# Fitting a nanobody to the helices and strand of an ABM domain

How can one binder satisfy charged side chains, greasy side chains and bare backbone all at once? That is the problem posed by this site on an ABM domain-containing protein from Actinomycetes, where helix, strand and loop lie side by side. Covering nonpolar surface is generally favorable, but any polar group stripped of water needs a new partner.

Target sequence: MSTSQKFVQIVDFETDRIDEMRALAEEGEQGFAGREDAPKRRLVLRDRNRPDHYLVVVEFDSYEAAMRNSESEETGKFAQRMAALCTRPPTFTDCDVVDAAEF

Starting nanobody: EVQLLESGGGEVQPGGSLRLSCAASGFTLAYSVMSWYRQAPGKQREWVSYILNERFIGYAESVKGRFTISRDNAKNTLYLQMSSLRAEDTAVYYCAKQRPAWIPSPDPDDVDVWGQGTLVTVKP

The two are predicted to dock like this:
């Protein structure tokens, strides 16, 4: 699998409303379906050591695709609705993928 | 076209108050992280405040307790209420739309769109 130019954003958030967050995420996926700059893969992780703490790993084909996605009004509306469900401001880490493997 | 137009600047005595406004057009302000920055003569542009929503607001330490950021989403307008103004608050104040649209950041390189600025002068 090629890892060059792939980009991952890690979203760190806390919520006591995870079911509403999941419903929102499901709605967002339907709204973004088929867009060239949409996320290609995501994992939602629950921190085993901190209740209500979650991480989302979101993969894009490139940093440029992720930036175009982040600039769309639909993404901004989704992000604001997500933030409204959080107990603190979410934080984000932007990463270039330097290696990947499937076993 | 996304545009930001600041107003409300002017001259004020030390200890005075001003309210800055920023009219946004070409996008829905409620869906963006919005910020205020300022640039004093001869200095780097510095972050002042952000608003993600009414629950998540941040201030630079130098203005905390004296400045209040707010917005009116129905008017698509951002505000900065400034009080207890000091000579060191003299600067051009800029309204900013952040990039990405939902990540608060003090880094000016993360700004998507800048306004043209409004001058605030606090007399010595």
């Amino acid at each position: 699998m090629s890892t060059s130019q792939k980009f991952v954003q890690i979203v760190d958030f806390e919520t006591d409303r995870i079911d509403e967050m999941r419903a929102l995420a499901e709605e967002g996926e339907q709204g973004f379906a088929g867009r060239e700059d949409a996320p290609k893969r995501r994992l939602v992780l629950r921190d085993r050591n901190r209740p209500d703490h979650y991480l989302v790993v979101v993969e894009f084909d490139s940093y440029e695709a992720a930036m175009r996605n982040s600039e769309s009004e639909e993404t901004g509306k989704f992000a604001q609705r997500m933030a409204a469900l959080c107990t603190r401001p979410p934080t984000f880490t932007d990463c270039d993928v330097v290696d990947a493997a499937e076993f | 076209e996304v545009q930001l137009l600041e107003s409300g600047g002017g001259e004020v005595q030390p200890g005075g108050s001003l309210r800055l406004s920023c009219a946004a057009s070409g996008f829905t302000l409620a869906y963006s992280v919005m910020s205020w920055y300022r640039q004093a003569p001869g200095k780097q542009r510095e972050w002042v405040s952000y608003i993600l929503n009414e629950r998540f607001i941040g201030y630079a330490e130098s203005v905390k307790g004296r400045f209040t950021i707010s917005r009116d989403n129905a008017k698509n307008t951002l505000y900065l209420q400034m009080s207890s103004l000091r000579a060191e608050d003299t600067a051009v104040y800029y309204c900013a739309k952040q990039r990405p649209a939902w990540i608060p950041s003090p880094d000016p390189d993360d700004v998507d769109v800048w306004g043209q600025g409004t001058l605030v002068t606090v007399k010595p």

All structures and outcomes here come from a predictive model, and binding was never measured. Residues are numbered sequentially along each chain, without an antibody numbering scheme.

Of the starting nanobody's binding loops, CDR1 meets the target helix running from Glu73, CDR2 covers that helix's far end and the following loop, and CDR3 reaches target Ser70, Glu71 and Phe92. Each mutant is made from, and compared with, the incumbent, the best design so far.

## Mutant 1

What follows from swapping Pro100 to Tyr, Trp102 to Gly and Ile103 to Phe in CDR3?

The mutant is a better predicted binder and becomes the incumbent. Tyr100 trades proline's contact with target Ser70 for Met67 and Phe92. Gly102 gives up tryptophan's broad packing, but Phe103 reaches target Val11, Met82, Pro90, Thr91 and Phe92, where isoleucine met only Phe92. Binder Ala30 gains a hydrogen bond to target Gln80, and binder Pro104 meets target Pro89. Aromatic rings plausibly suit this largely nonpolar patch, though no swap can be credited alone.

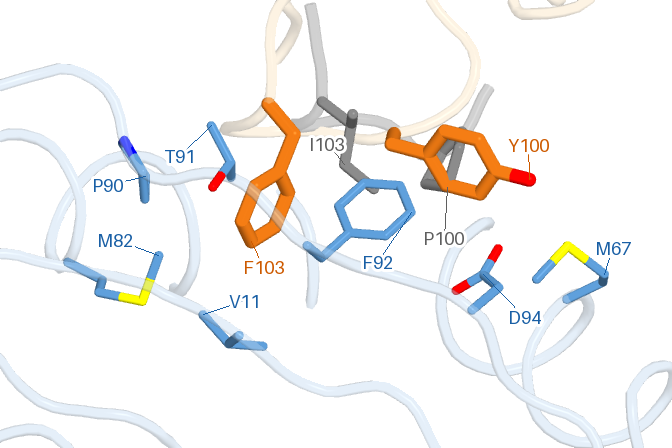
Ile103 to Phe and Pro100 to Tyr, with old side chains gray, new ones orange, and target residues including Met67, Met82 and Phe92 blue. These views use one predicted model apiece and draw its polar contacts as dashes; the text counts only contacts that most of the models share.

## Mutant 2

How does the design respond to Asn53 to Met in CDR2 and Pro104 to Glu in CDR3?

It scores far below the incumbent. Asn53 only grazed target Gln80, Ala83 and Ala84, while Pro104 rested on target Pro89. The mutant cannot be placed reliably, so there are no new contacts to explain the drop.

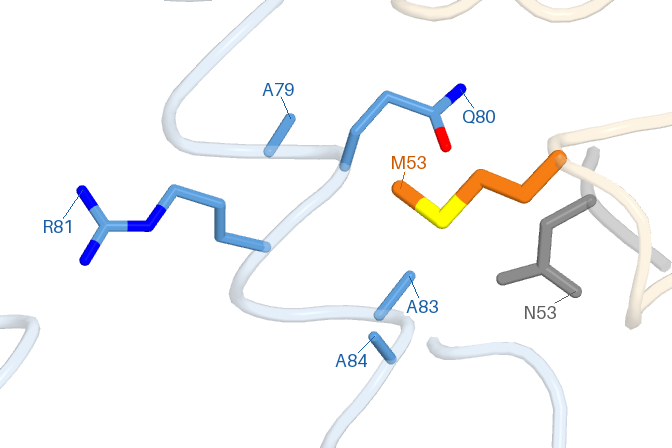
Asn53 to Met, overlaid on the incumbent's pose near target Gln80, Ala83 and Ala84.

## Mutant 3

What if Tyr31 to Ala in CDR1 joins Tyr100 to Ala and Phe103 to Tyr in CDR3?

These swaps are predicted to weaken binding greatly. Ala31 keeps target Gly76 and Lys77 but loses Glu73, and Ala100 leaves target Met67 and Phe92, merely brushing Ser70. Of phenylalanine's partners, Tyr103 retains only target Phe92. Removing rings and bringing a hydroxyl to a greasy patch may both be costly.

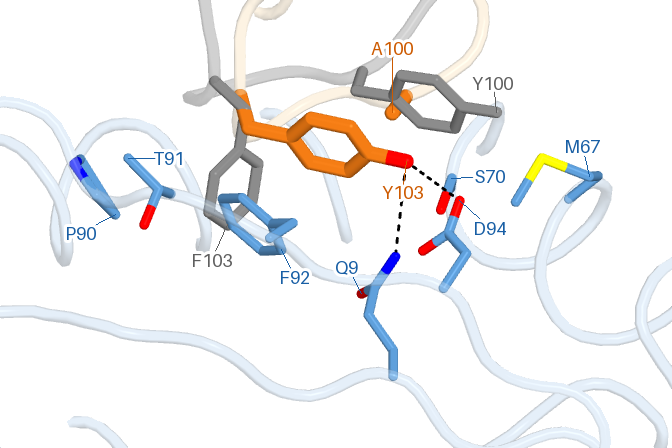
Phe103 to Tyr and Tyr100 to Ala beside target Met67, Pro90 and Phe92.

## Mutant 4

Where do Tyr31 to Ser in CDR1 and Phe56 to Val in CDR2 leave the design?

It is a far poorer predicted binder, with no dependable pose. Tyr31 lay along target Glu73, Gly76 and Lys77, and Phe56 covered the target loop from Cys86 to Pro89. Smaller side chains presumably cannot span these surfaces, though the two effects are inseparable here.

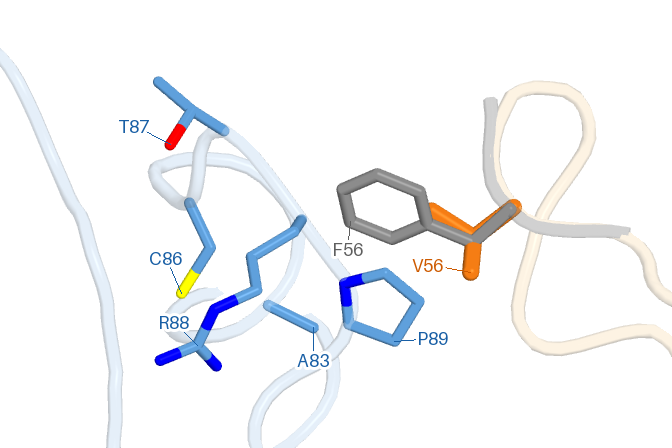
Phe56 to Val, superimposed on the incumbent's pose at target Cys86 to Pro89.

## Mutant 5

What does Phe103 to Trp in CDR3 do by itself?

It is predicted to destabilize the complex severely. Tryptophan holds on to target Thr91 and Phe92 but loses Val11, Met82 and Pro90, and binder Tyr100 also parts from target Phe92. The double ring probably fits poorly where phenylalanine sat, suggesting that being aromatic is not enough here.

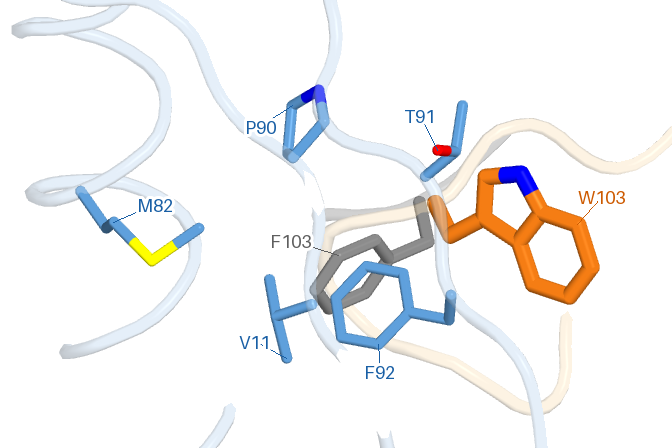
Phe103 to Trp with target Val11, Met82, Pro90, Thr91 and Phe92.

## Mutant 6

How does Ser32 to Phe in CDR1 fare?

This swap is predicted to strengthen binding and is carried forward. Serine hardly reached target Gln80, whereas phenylalanine lies across target Glu71, Ser72, Glu73 and Gly76. Binder Arg99 adds a backbone hydrogen bond to target Ser70, although Phe103 loses target Met82. The ring likely fills unused space, since even an acidic stretch offers backbone and side-chain carbons to lean against.

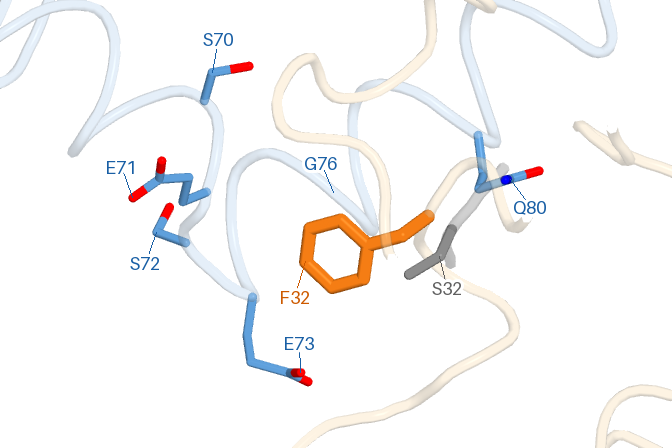
Ser32 to Phe beside target Glu71, Ser72, Glu73 and Gly76.

## Mutant 7

What comes of a swap in each loop: Tyr31 to Asp, Phe56 to Met and Lys97 to Tyr?

The mutant is predicted to bind far worse, and its placement is uncertain. Tyr31 had covered target Gly76 and Lys77, Phe56 the target's Cys86 to Pro89 loop, and Lys97 had scarcely met target Glu71. Losing those rings is a plausible cause, as is putting aspartate near an acidic stretch.

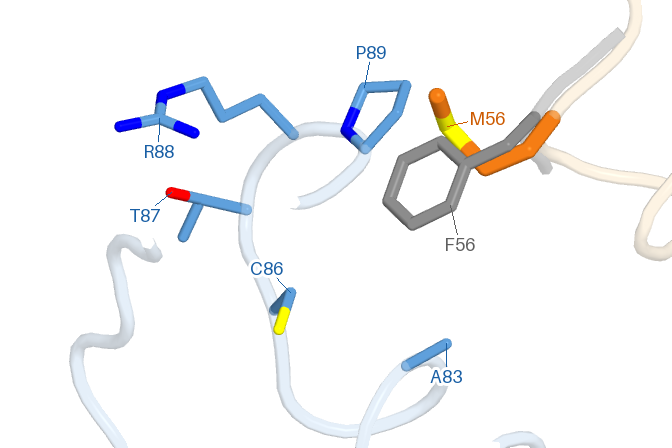
Phe56 to Met, laid onto the incumbent's pose by target Cys86 to Pro89.

## Mutant 8

What is the effect of Pro104 to Ala in CDR3?

The mutant scores about level with the incumbent, which stays. Proline's contact with target Pro89 gives way to a faint touch on Thr91. Binder Tyr100 shifts too, losing Met67 and a hydrogen bond to Asp94 on the target while gaining Ala79 and a bond to Gln80. These changes may cancel, and the proline ring seems dispensable.

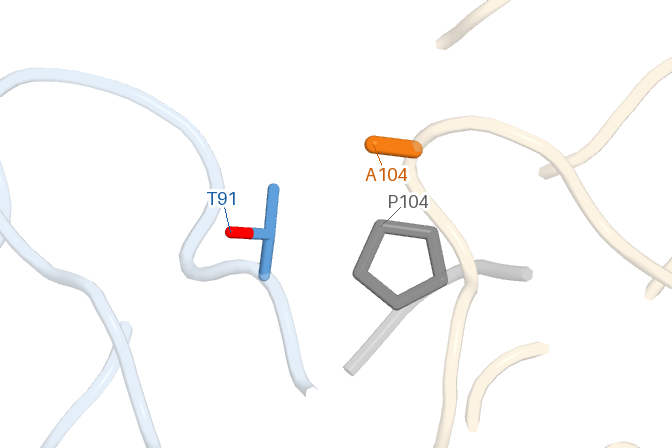
Pro104 to Ala near target Thr91, with the incumbent overlaid on the new pose.

## Mutant 9

What happens with Arg99 to Thr and Asp112 to Tyr in CDR3?

The pair is predicted to stabilize the complex, making this mutant the incumbent. Thr99 sits against target Ser70 and Glu71, giving up arginine's salt bridge to Glu71. Tyr112 makes no lasting contact, but the swap removes a negative charge from beside that same glutamate. Binder Tyr100 moves from target Met67 and Asp94 to Ala79 and Gln80, hydrogen bonding to the latter. Relief of repulsion may outweigh the lost bridge, though neither swap is tested alone.

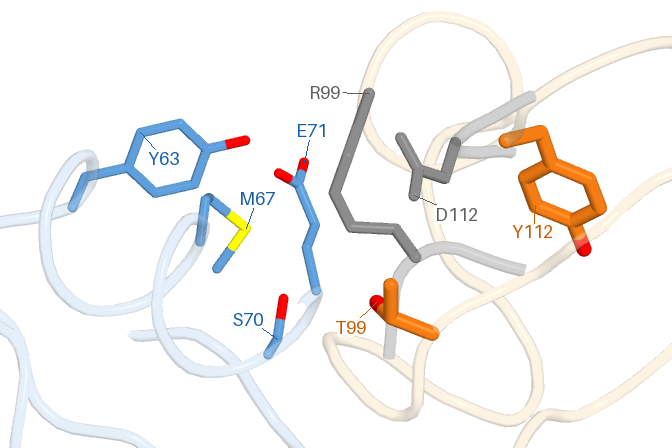
Arg99 to Thr and Asp112 to Tyr near target Met67, Ser70 and Glu71.

## Mutant 10

How do Tyr31 to Trp and Phe32 to Leu in CDR1 combine with Phe56 to Glu in CDR2?

They yield a much poorer predicted binder that lacks a trustworthy pose. The original rings covered target Glu71, Glu73, Gly76 and Lys77 on one side and Cys86 to Pro89 on the other. Reshaping both patches, and charging one, may be too disruptive.

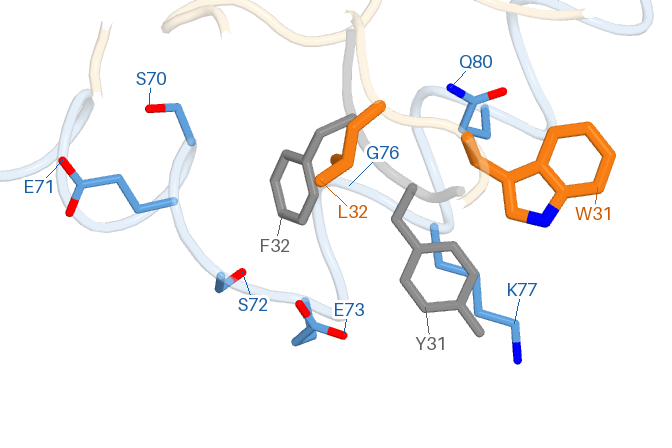
Tyr31 to Trp and Phe32 to Leu, set on the incumbent's pose by target Glu71, Glu73 and Lys77.

## Mutant 11

What does Ala101 to Val in CDR3 bring?

The mutant scores below the incumbent. Alanine touched target Met67, and valine adds Tyr63 and Ala66. However, neighboring binder Gly102 loses its backbone hydrogen bond with target Phe92. The branched side chain may nudge the loop off the target strand, at a cost that extra packing does not repay.

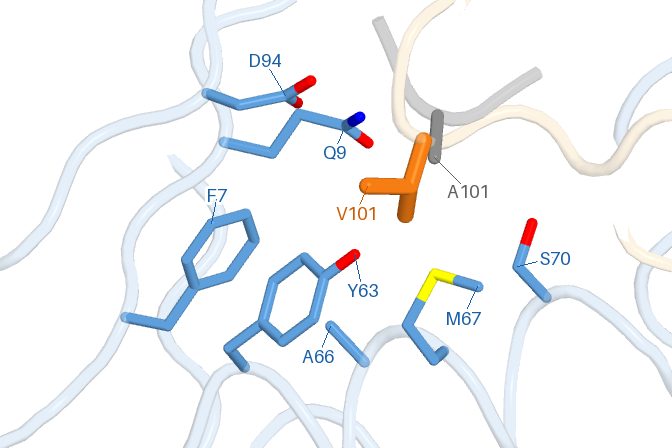
Ala101 to Val among target Tyr63, Ala66 and Met67.

## Mutant 12

What results from Tyr50 to Leu in CDR2 with Tyr100 to Val in CDR3?

Binding is predicted to weaken. Tyr50 only skimmed target Pro89, and leucine finds no steady partner. Val100 keeps target Phe92 but loses Ala79 and the hydrogen bond to Gln80, while binder Thr99 leaves target Ser70 and Glu71. The contacts point toward position 100, without clearing position 50.

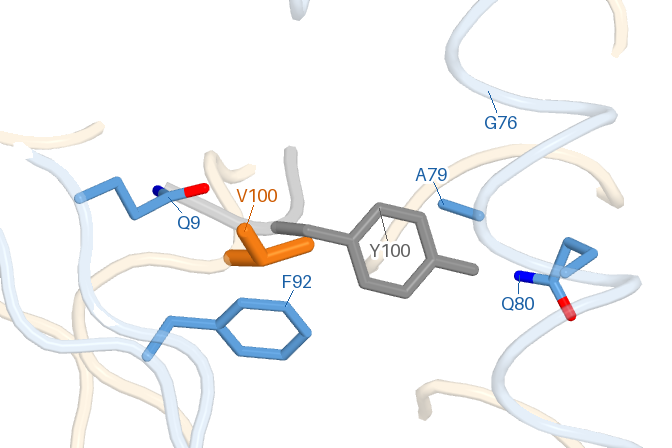
Tyr100 to Val with target Ala79, Gln80 and Phe92.

## Mutant 13

What if Tyr100 to Pro and Gly102 to Trp restore two starting CDR3 residues?

The mutant is predicted to bind worse. Pro100 makes only glancing contact, forfeiting tyrosine's hold on target Ala79, Gln80 and Phe92. Trp102 nestles against target Phe78, Ala79 and Phe92, but glycine's backbone bonds to target Phe92 and Asp94 vanish, as does the one from binder Phe103 to Phe92. Added bulk seems a poor exchange for the tyrosine and the backbone pairing.

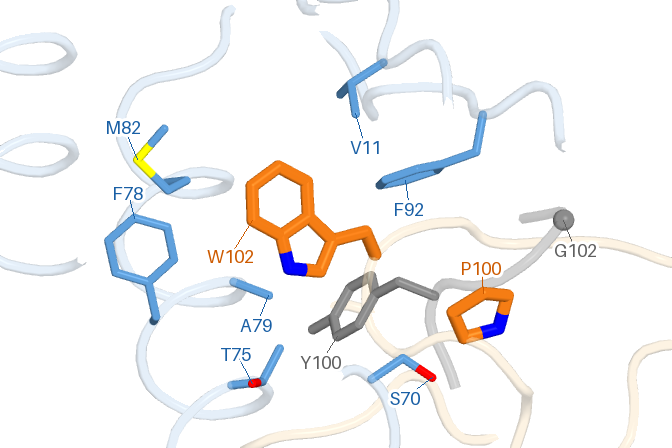
Gly102 to Trp and Tyr100 to Pro near target Phe78, Ala79 and Phe92, with the incumbent laid onto the new pose.

## Mutant 14

How does Val111 to Phe in CDR3 compare?

Predicted binding is essentially unchanged, and the swap is not kept. Valine barely reached target Met67, whereas phenylalanine leans on Tyr63 and Met67. The contacts do not explain why this added packing earns nothing.

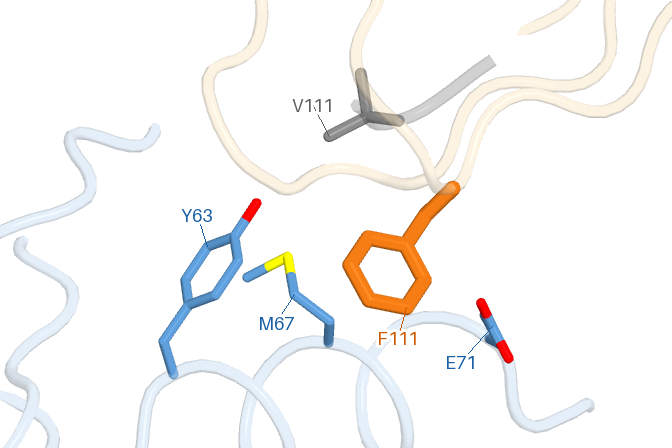
Val111 to Phe beside target Tyr63, Met67 and Glu71.

## Mutant 15

What do Gly102 to Asp, Phe103 to Met and Asp110 to Pro do together in CDR3?

They are predicted to destabilize the complex greatly. Gly102 and Phe103 had paired with the backbone of target Phe92, and Asp110 had grazed target Tyr63, but none of the replacements keeps a steady contact. Asp102 may be repelled by target Asp94, while losing the ring and adding a proline could each unsettle the loop.

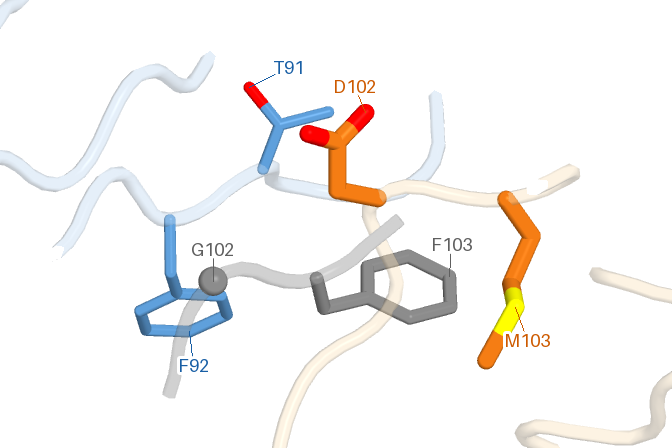
Phe103 to Met and Gly102 to Asp near target Thr91 and Phe92, with the incumbent superimposed on the new pose.

## Mutant 16

What is the outcome of Tyr100 to Val with Gly102 to Lys in CDR3?

This is a poorer predicted binder. Val100 again retains only target Phe92, and Lys102 finds nothing to replace glycine's bonds to target Phe92 and Asp94. Binder Phe103 loses both its packing and its backbone bond with Phe92. Glycine may allow a close approach to the strand that tryptophan, aspartate and lysine hinder, though each was tried alongside other swaps.

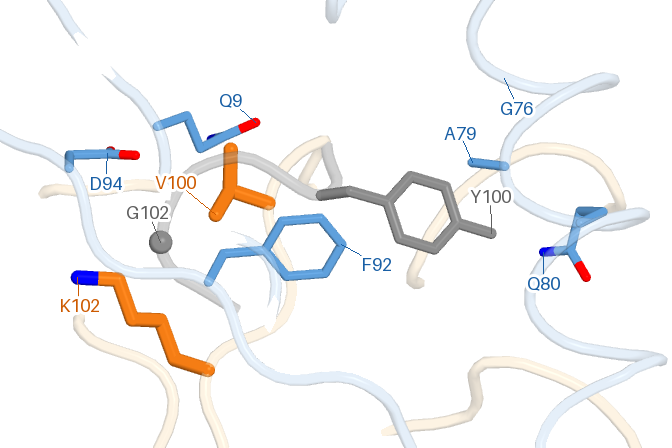
Tyr100 to Val and Gly102 to Lys with target Gln80, Phe92 and Asp94.

## Mutant 17

How does Phe32 to Gln in CDR1 fare alongside Asn53 to Ile and Arg55 to Tyr in CDR2?

The combination scores far below the incumbent. Gln32 abandons the ring's contacts with target Glu71, Glu73 and Gly76. Ile53 firms up a faint contact with target Ala83, while Tyr55 keeps arginine's hydrogen bond to the target backbone at Ala84 but not at Cys86. Given mutant 6, losing Phe32 probably contributes.

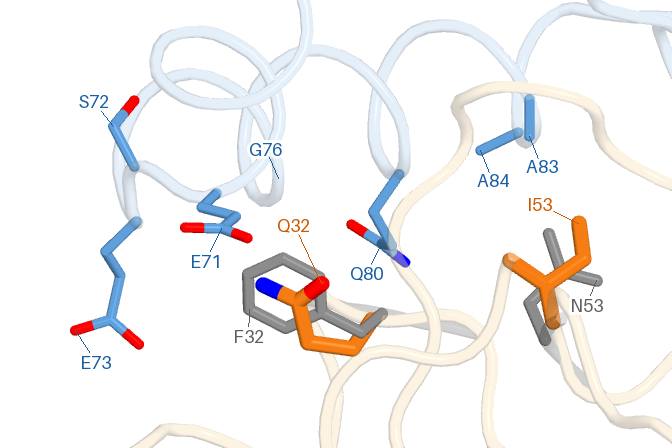
Phe32 to Gln and Asn53 to Ile with target Glu71, Glu73, Gly76 and Ala83.

## Mutant 18

What follows from Thr99 to Leu in CDR3?

The mutant is predicted to bind about as well as the incumbent, so threonine stays. Both side chains rest on target Ser70 and Glu71, suggesting that this contact does not depend on threonine's hydroxyl.

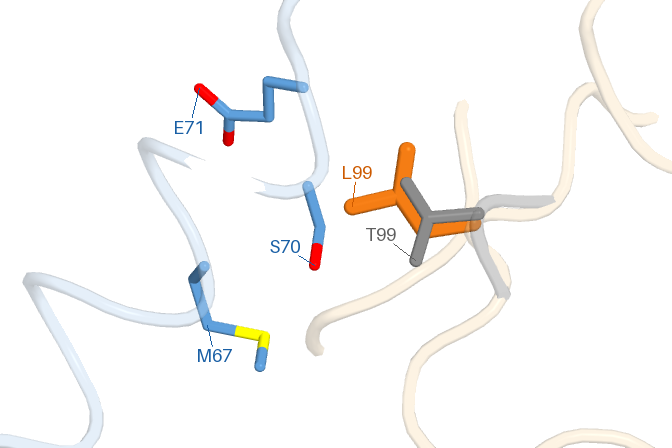
Thr99 to Leu beside target Met67, Ser70 and Glu71.

## What this target wants from a binder

The best design is mutant 9, a far better predicted binder than the starting nanobody. It carries Ser32 to Phe, Arg99 to Thr, Pro100 to Tyr, Trp102 to Gly, Ile103 to Phe and Asp112 to Tyr.

Final sequence: EVQLLESGGGEVQPGGSLRLSCAASGFTLAYFVMSWYRQAPGKQREWVSYILNERFIGYAESVKGRFTISRDNAKNTLYLQMSSLRAEDTAVYYCAKQTYAGFPSPDPDDVYVWGQGTLVTVKP

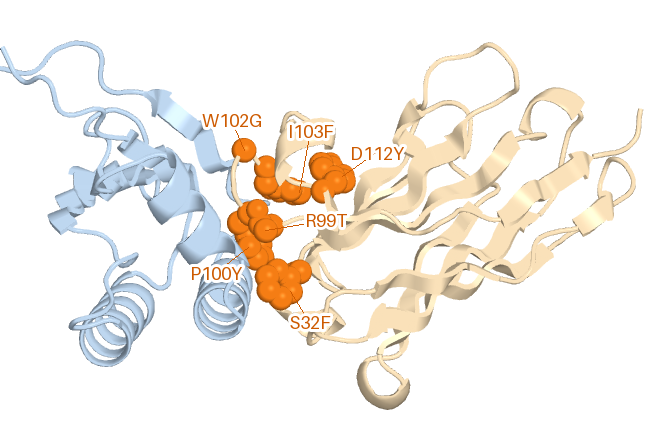
The whole final complex, with the target pale blue, the binder pale orange, and side chains that differ from the start as orange spheres.

The predictions favor a CDR3 that pairs backbone to backbone with target Phe92. Small residues, Ala101 and Gly102, appear to permit this, flanked by the rings of Tyr100 and Phe103. Tyr100 also hydrogen bonds to target Gln80.

In the other loops, they favor aromatic Tyr31 and Phe32 against the target helix, Phe56 over the target's Cys86 to Pro89 loop, and Arg55 bonding to the nearby target backbone. Of these, only Phe32 is supported by a lone swap. Near target Glu71, uncharged residues at binder positions 99 and 112 are preferred to the original charged pair. The binder also tolerates leucine at 99, alanine at 104 or phenylalanine at 111.

The predictions argue against valine at binder position 101, tryptophan at 103, and combinations that replace Gly102 or strip the rings from 31, 32, 56 or 100. They favor added packing only where it leaves the backbone pairing with the target strand intact.